Engineer: The surface our minibinder covers, on a DUF3870 domain-containing protein from Clostridia, spans strands, loops and helices and mixes hydrophobic with charged side chains.

The target is: MKGEGTISRTVFLAGHAVLPQGMAAKGLYEHIAIVVEIDKRYGVVIDARCTLVTDLANKVVQDLLRGYCIHDGVEEAIANVIERYHGAAKNAIIAALKDLYREYIKYKNTK

The starting binder is: PVEAYERRLEELMKPVTTLEEKKAKVEQLKDLFEALNADPDYFEWLKEAYRNGEIKETLQDKGVERFNVLASQIDEMEANQ

In silico complex, binder last:
């Protein structure tokens, strides 16, 4: 009877946005993803990463999001991005955070 | 300062036994995460510590580890009620 009663306490969710021209990552489509692992019960981000971007955006996302409680929305995370990230991907990171929150709300509402 | 955050985290690392105490520590951890994530002085301290090779694990990393332990214990205790 092992493993059947073990349900993951976390969920992986992603938010996506189009990168601005001139920030293209390798590939045919130019977009950023922010992927998070979230505790289902408390809405606490356990881990976060930016996929498809090789600059400091991943470190900024990680430092802003570890421990963040997403059930309150992403407005504080967005404010921190505005304050601390001054690169061309800033608006894409913000859009991806908004998209991530929409995915979180959809996830919550599926029960 | 960072030292105040460190003391808050040390207190949260202390073991507790009751369900209510564990739930209280989870809320206090969430409050600590909010403070750390929003504090620009803490971020400047982190950058300097990384540059000097002084840190391998942030306070958020340690806090998330403690959070996972408490959250797991709470779920287990409630399942056994």
């Amino acid at each position: 009877m092992k493993g059947e009663g073990t349900i993951s306490r976390t969920v992986f969710l992603a938010g996506h946005a189009v990168l601005p021209q001139g920030m293209a990552a390798k590939g045919l489509y130019e977009h950023i993803a922010i992927v998070v692992e979230i505790d289902k019960r408390y809405g606490v981000v356990i881990d976060a990463r930016c996929t498809l971007v090789t600059d400091l955006a991943n470190k900024v996302v990680q430092d802003l999001l570890r421990g963040y409680c997403i059930h309150d929305g992403v407005e504080e995370a967005i404010a921190n991005v505005i304050e601390r990230y001054h690169g061309a991907a800033k608006n894409a990171i913000i859009a991806a955070l908004k998209d991530l929150y929409r995915e979180y709300i959809k996830y919550k509402n599926t029960k | 300062p960072v030292e105040a955050y460190e003391r808050r985290l040390e207190e949260l690392m202390k073991p507790v036994t009751t369900l209510e105490e564990k739930k209280a520590k989870v809320e206090q951890l969430k409050d600590l995460f909010e403070a750390l994530n929003a504090d620009p002085d803490y971020f400047e301290w982190l950058k300097e510590a990384y540059r000097n090779g002084e840190i391998k694990e942030t306070l958020q990393d340690k806090g998330v580890e403690r959070f996972n332990v408490l959250a797991s214990q709470i779920d287990e205790m409630e399942a056994n009620q």

Analyst: The structures and binding outcomes here all come from computation, and none has been measured.

Engineer: Should Glu34Lys + Asp75Glu in the binder be avoided?

Analyst: No, it boosts predicted binding. Lys34 removes a negative charge near target Asp72, plausibly easing repulsion, while Glu75 loses the aspartate's salt bridges to target Arg9 and Arg41. This mutant becomes the best design so far.

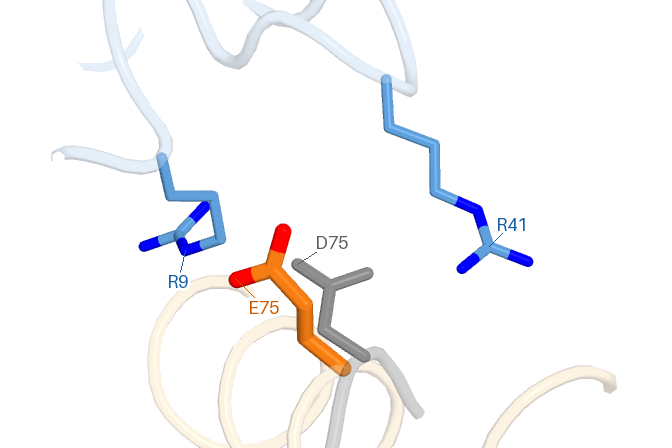
Asp75Glu beside target Arg9 and Arg41, with the old side chain gray, the new one orange and target residues blue. The close-ups each come from a single predicted structure, whose polar contacts are dashed; the text goes by what most predictions agree on, which may be fewer bonds.

Engineer: Each mutant builds on the best design so far. Would reverting with Glu75Asp disrupt binding?

Analyst: No, predicted binding looks undisturbed, although Asp75 regains a salt bridge to target Arg41. That points to Lys34 as the source of the earlier gain. Glu75 stays.

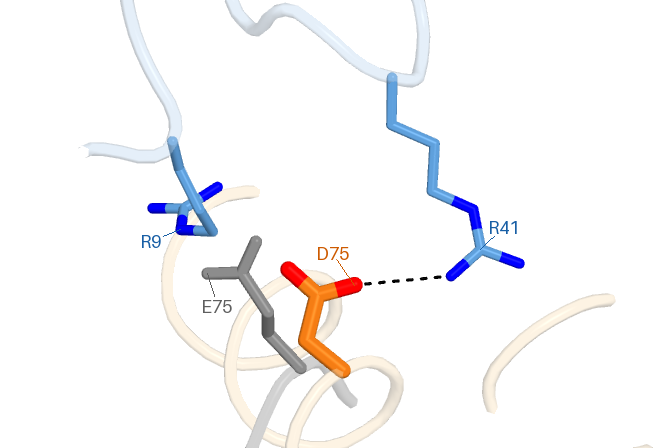
Glu75Asp beside target Arg9 and Arg41.

Engineer: Does the binder bind better with Glu27Tyr + Val64Asp?

Analyst: No, it is predicted to be far worse, with no reliable placement. Binder Glu27 only grazes target Tyr42, but Val64 rests against target Ile46 and Arg66. Burying a charge there may be costly, though neither mutation is isolated.

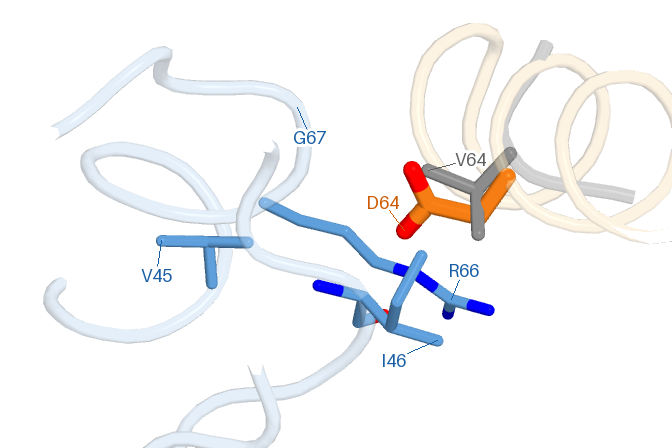
Val64Asp laid onto the earlier design's pose, near target Ile46 and Arg66.

Engineer: Should Ala38Tyr + Asn68Trp be avoided?

Analyst: Yes, predicted binding drops. Tyr38 adds a hydrogen bond to target Glu76, while Trp68 trades its predecessor's hydrogen bond to target Arg9 for packing against Arg9 and Thr10. Either bulky ring could be responsible.

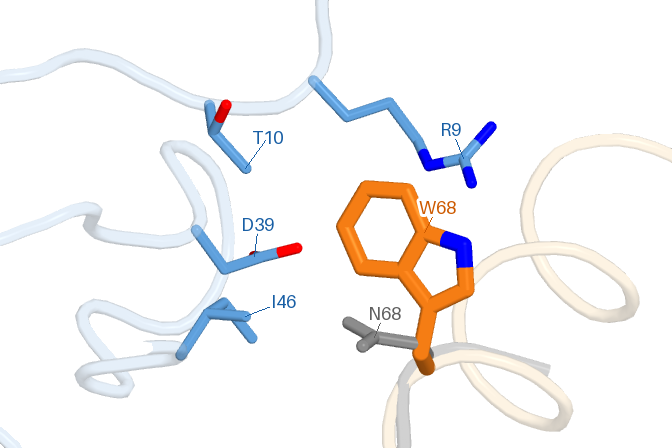
Asn68Trp beside target Arg9, Thr10 and Ile46.

Engineer: Would Val64Met disrupt binding?

Analyst: No, modelled binding holds steady. Methionine keeps contact with target Ile46 and exchanges Arg66 for Val44, so this strand surface seems to accept another hydrophobic side chain. Val64 stays.

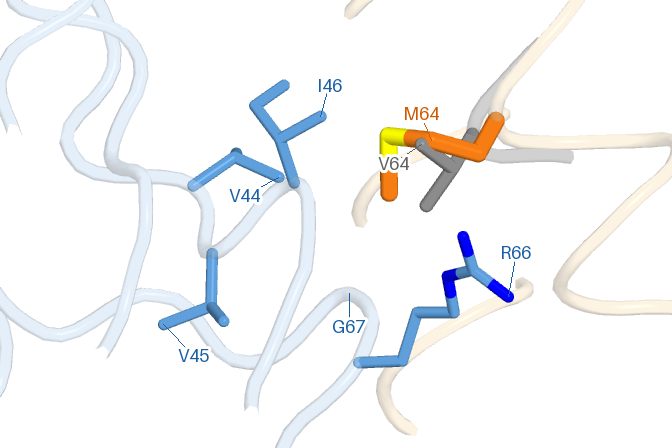
Val64Met beside target Val44, Ile46 and Arg66.

Engineer: Is binding better with Phe43Pro + Glu78Asp?

Analyst: No, the prediction is worse. Position 43 loses target Val60 and Leu64, keeping Arg84, while Asp78 preserves the salt bridge to target Arg41. Proline may unsettle the binder's third helix, but the mutations aren't separated.

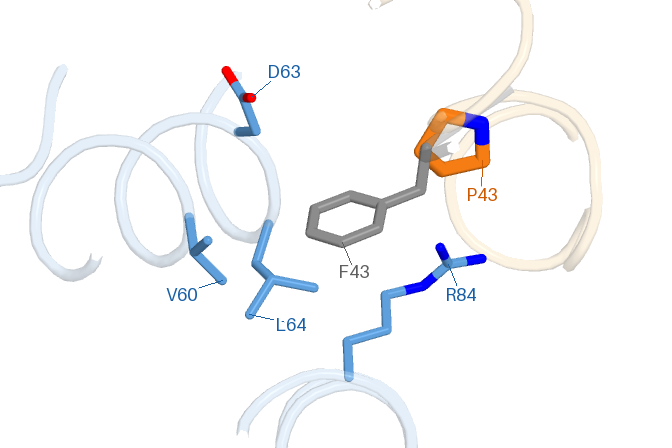
Phe43Pro beside target Val60, Leu64 and Arg84.

Engineer: Should Ala71Glu be avoided?

Analyst: Yes, predicted binding falls sharply, leaving no trustworthy pose. Ala71, on the binder's fourth helix, sits against target Arg9. Glutamate might seem a natural partner for arginine, but there is probably too little room.

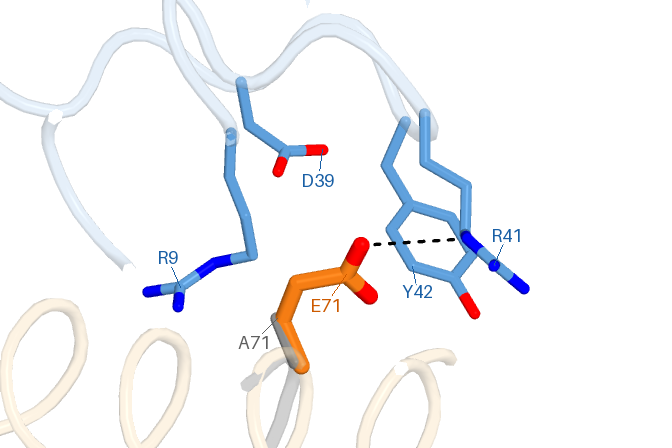
Ala71Glu beside target Arg9, Asp39 and Tyr42.

Engineer: Would Lys34Leu + Phe67Tyr disrupt binding?

Analyst: Yes, severely in the prediction, and the placement becomes uncertain. Binder Phe67 nestles among target Asp39, Tyr42, Val44 and Ile46, where an added hydroxyl may fit poorly. Losing the charge of binder Lys34 could also contribute.

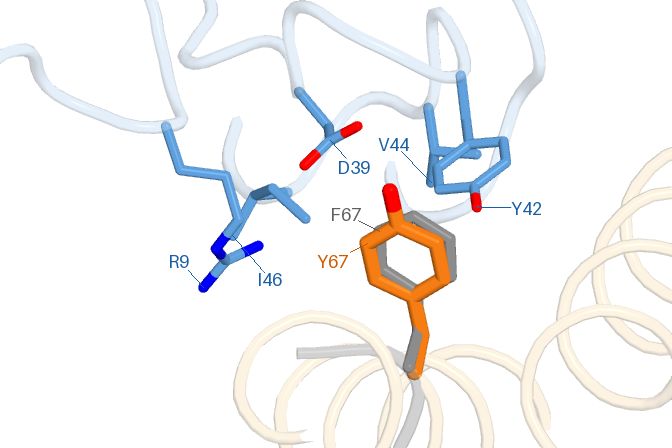
Phe67Tyr among target Asp39, Tyr42, Val44 and Ile46.

Engineer: Does the binder do better with Glu27Ile?

Analyst: No, computed binding is about the same. Glutamate only brushes target Tyr42 and isoleucine makes no lasting contact, suggesting a peripheral position. Glu27 stays.

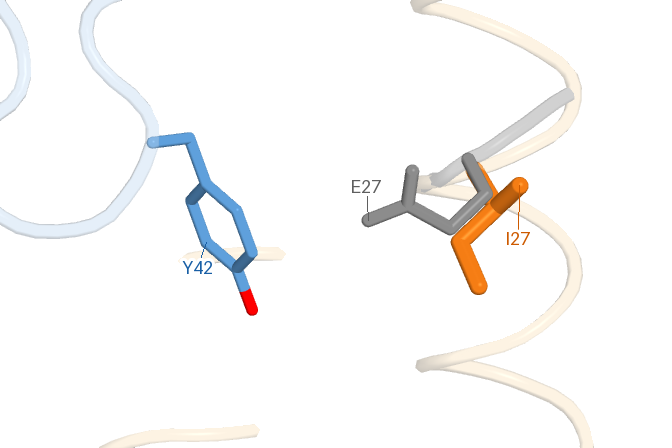
Glu27Ile near target Tyr42.

Engineer: Should Ala38Phe be avoided?

Analyst: Yes, expected binding weakens. The ring leans on target Glu76, but the backbone hydrogen bond to target Arg84 disappears. The earlier Tyr38 mutant keeps that bond and also fares worse, so bulk may be the shared problem.

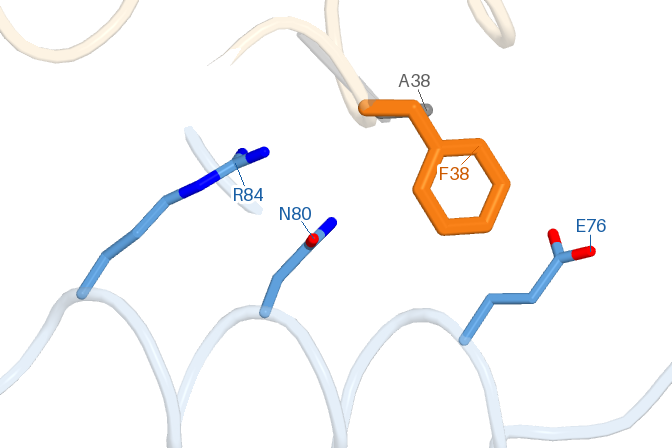
Ala38Phe beside target Glu76, Asn80 and Arg84.

Engineer: Would Asp39Glu + Thr58Val disrupt binding?

Analyst: Yes, predicted binding is badly disrupted, with no dependable pose. These binder loop residues only skim target Arg84 and Asp63, respectively, so the contacts don't explain the loss.

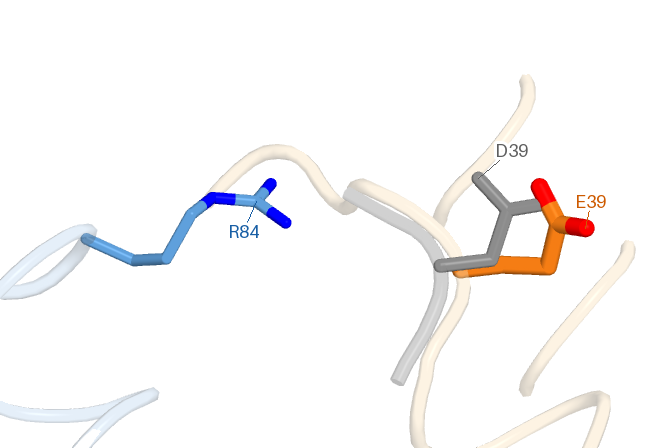
Asp39Glu near target Arg84.

Engineer: Is binding better with Ser72Asn + Glu75Asp?

Analyst: No, it is predicted to be much the same. Asn72 gains a hydrogen bond to target Arg9 and Asp75 a salt bridge to target Arg41, perhaps worth little in competition with water. Neither is kept.

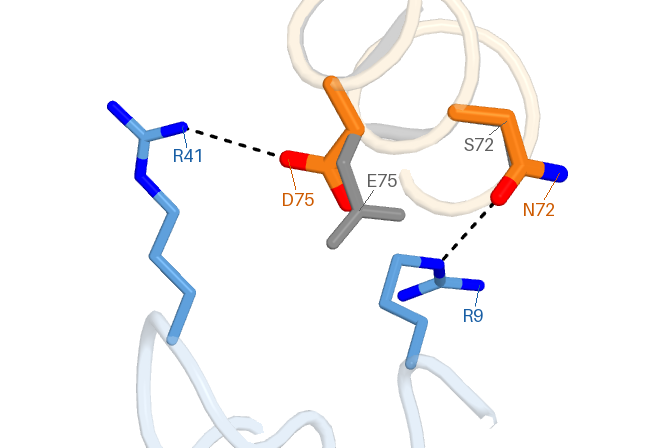
Ser72Asn + Glu75Asp beside target Arg9 and Arg41.

Engineer: Should Phe43Gln be avoided?

Analyst: Not necessarily; it's neutral in the prediction. Like proline, glutamine loses target Val60 and Leu64 while keeping Arg84, so that lost packing probably doesn't explain the proline mutant's decline. Phe43 stays.

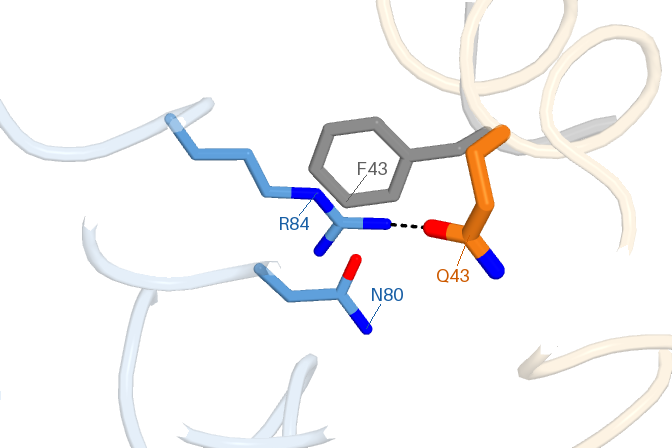
Phe43Gln near target Asn80 and Arg84, with the old binder laid onto the new pose.

Engineer: Would Lys30Met disrupt binding?

Analyst: No, it enhances predicted binding. On the binder's second helix, lysine contacts target Val44, whereas methionine reaches Tyr42 as well. An uncharged, flexible chain likely suits this hydrophobic patch better. This is now the best design so far.

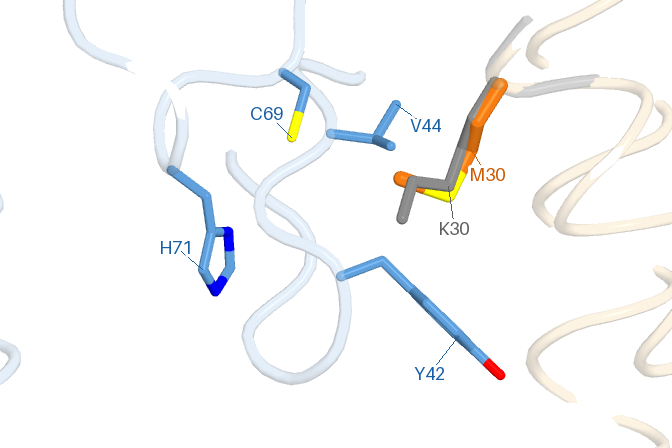
Lys30Met beside target Tyr42 and Val44.

Engineer: Does it bind better with Pro40Tyr + Phe67Glu?

Analyst: No, modelled binding is far worse, and no pose is convincing. Binder Pro40 lightly touches target Glu83 and Arg84, whereas Phe67 lies against the target's hydrophobic strand residues. Replacing that ring with a charge is the likelier cause, though unproven.

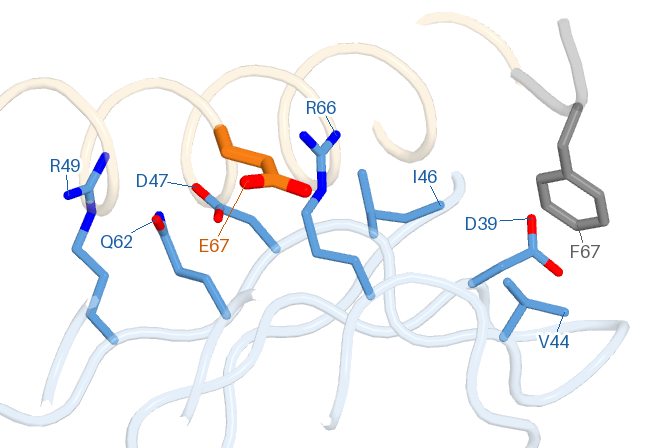
Phe67Glu laid onto the earlier design's pose, near target Asp39, Val44 and Ile46.

Engineer: Should Phe33Gln be avoided?

Analyst: Yes, computed binding drops. Both side chains contact target Gly67, but a flat ring may cover the exposed backbone of that loop better than a polar amide does.

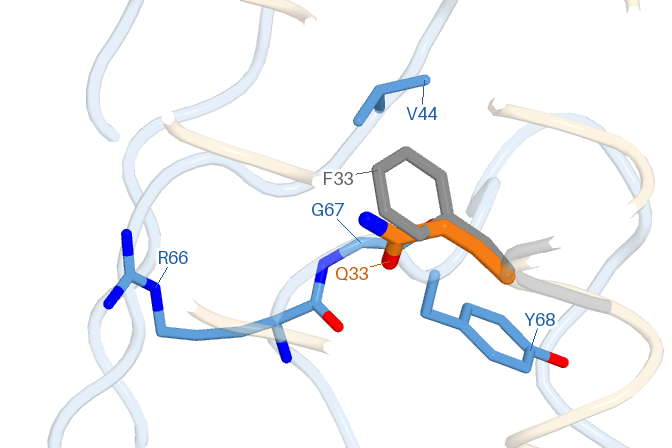
Phe33Gln beside target Val44, Gly67 and Tyr68.

Engineer: Would Asp61Glu disrupt binding?

Analyst: No, predicted binding is essentially unchanged. Glutamate keeps the salt bridge to target Arg66 and adds one to target Lys59, without evident benefit. Asp61 stays.

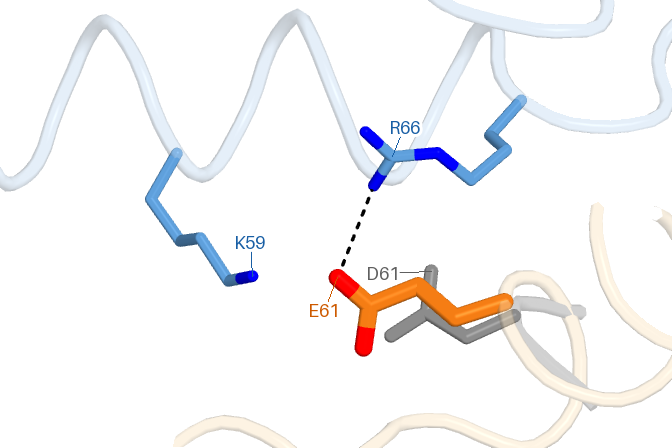
Asp61Glu beside target Lys59 and Arg66.

Engineer: Does the binder bind better with Tyr50Lys?

Analyst: Yes, the prediction is better. On the binder's third helix, tyrosine rests against target Lys59, while lysine forms a salt bridge with target Asp63. That pairing apparently outweighs the lost backbone hydrogen bond between binder Asn37 and target Arg84. This becomes the best design so far.

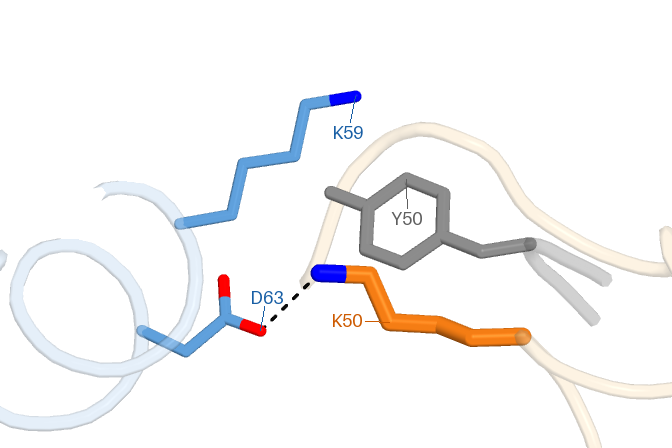
Tyr50Lys beside target Lys59 and Asp63.

Engineer: Should Ala71Tyr be avoided?

Analyst: Yes, predicted binding drops steeply. Tyrosine hydrogen-bonds to the backbone of target Arg9 and reaches Asp39, Arg41 and Tyr42, but binder Asn68 loses its hydrogen bond to that same Arg9. Taken with the glutamate mutant, this suggests crowding despite the added contacts.

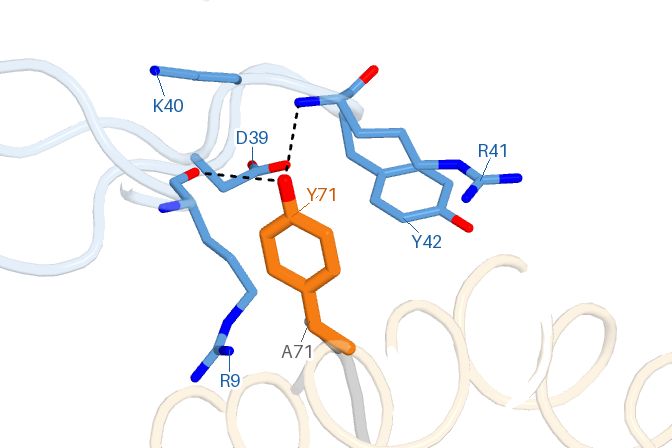
Ala71Tyr among target Arg9, Asp39, Arg41 and Tyr42.

Engineer: Which design is best overall?

Analyst: The one carrying Lys30Met + Glu34Lys + Tyr50Lys + Asp75Glu, which is predicted to bind far better than the start.

Its sequence is: PVEAYERRLEELMKPVTTLEEKKAKVEQLMDLFKALNADPDYFEWLKEAKRNGEIKETLQDKGVERFNVLASQIEEMEANQ

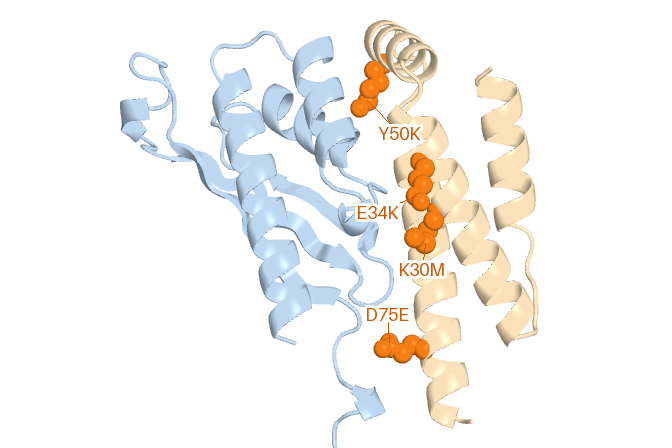
The final complex, with the target pale blue, the binder pale orange and side chains that differ from the start as orange spheres.

Engineer: What does this target want from a binder?

Analyst: The predictions favor a hydrophobic center. Binder Met30, Val64 and Phe67 cover target Tyr42, Val44 and Ile46, with methionine also tolerated at 64, and the ring of binder Phe33 covers target Gly67. Around that center, they favor positive charges facing the target's acids: in the final model, binder Lys34 pairs with target Asp72, and binder Lys50 with target Asp63. Extra salt bridges from binder positions 61 and 75 to the target's basic residues make little difference.

They also favor keeping binder positions 38 and 71 small, especially 71, against target Arg9. Avoid bulk there and a polar replacement for binder Phe33. Charges at binder 64 or 67, tyrosine at 67 and proline at 43 look risky too, as does altering loop positions 39 and 58, though that evidence comes only from paired mutations.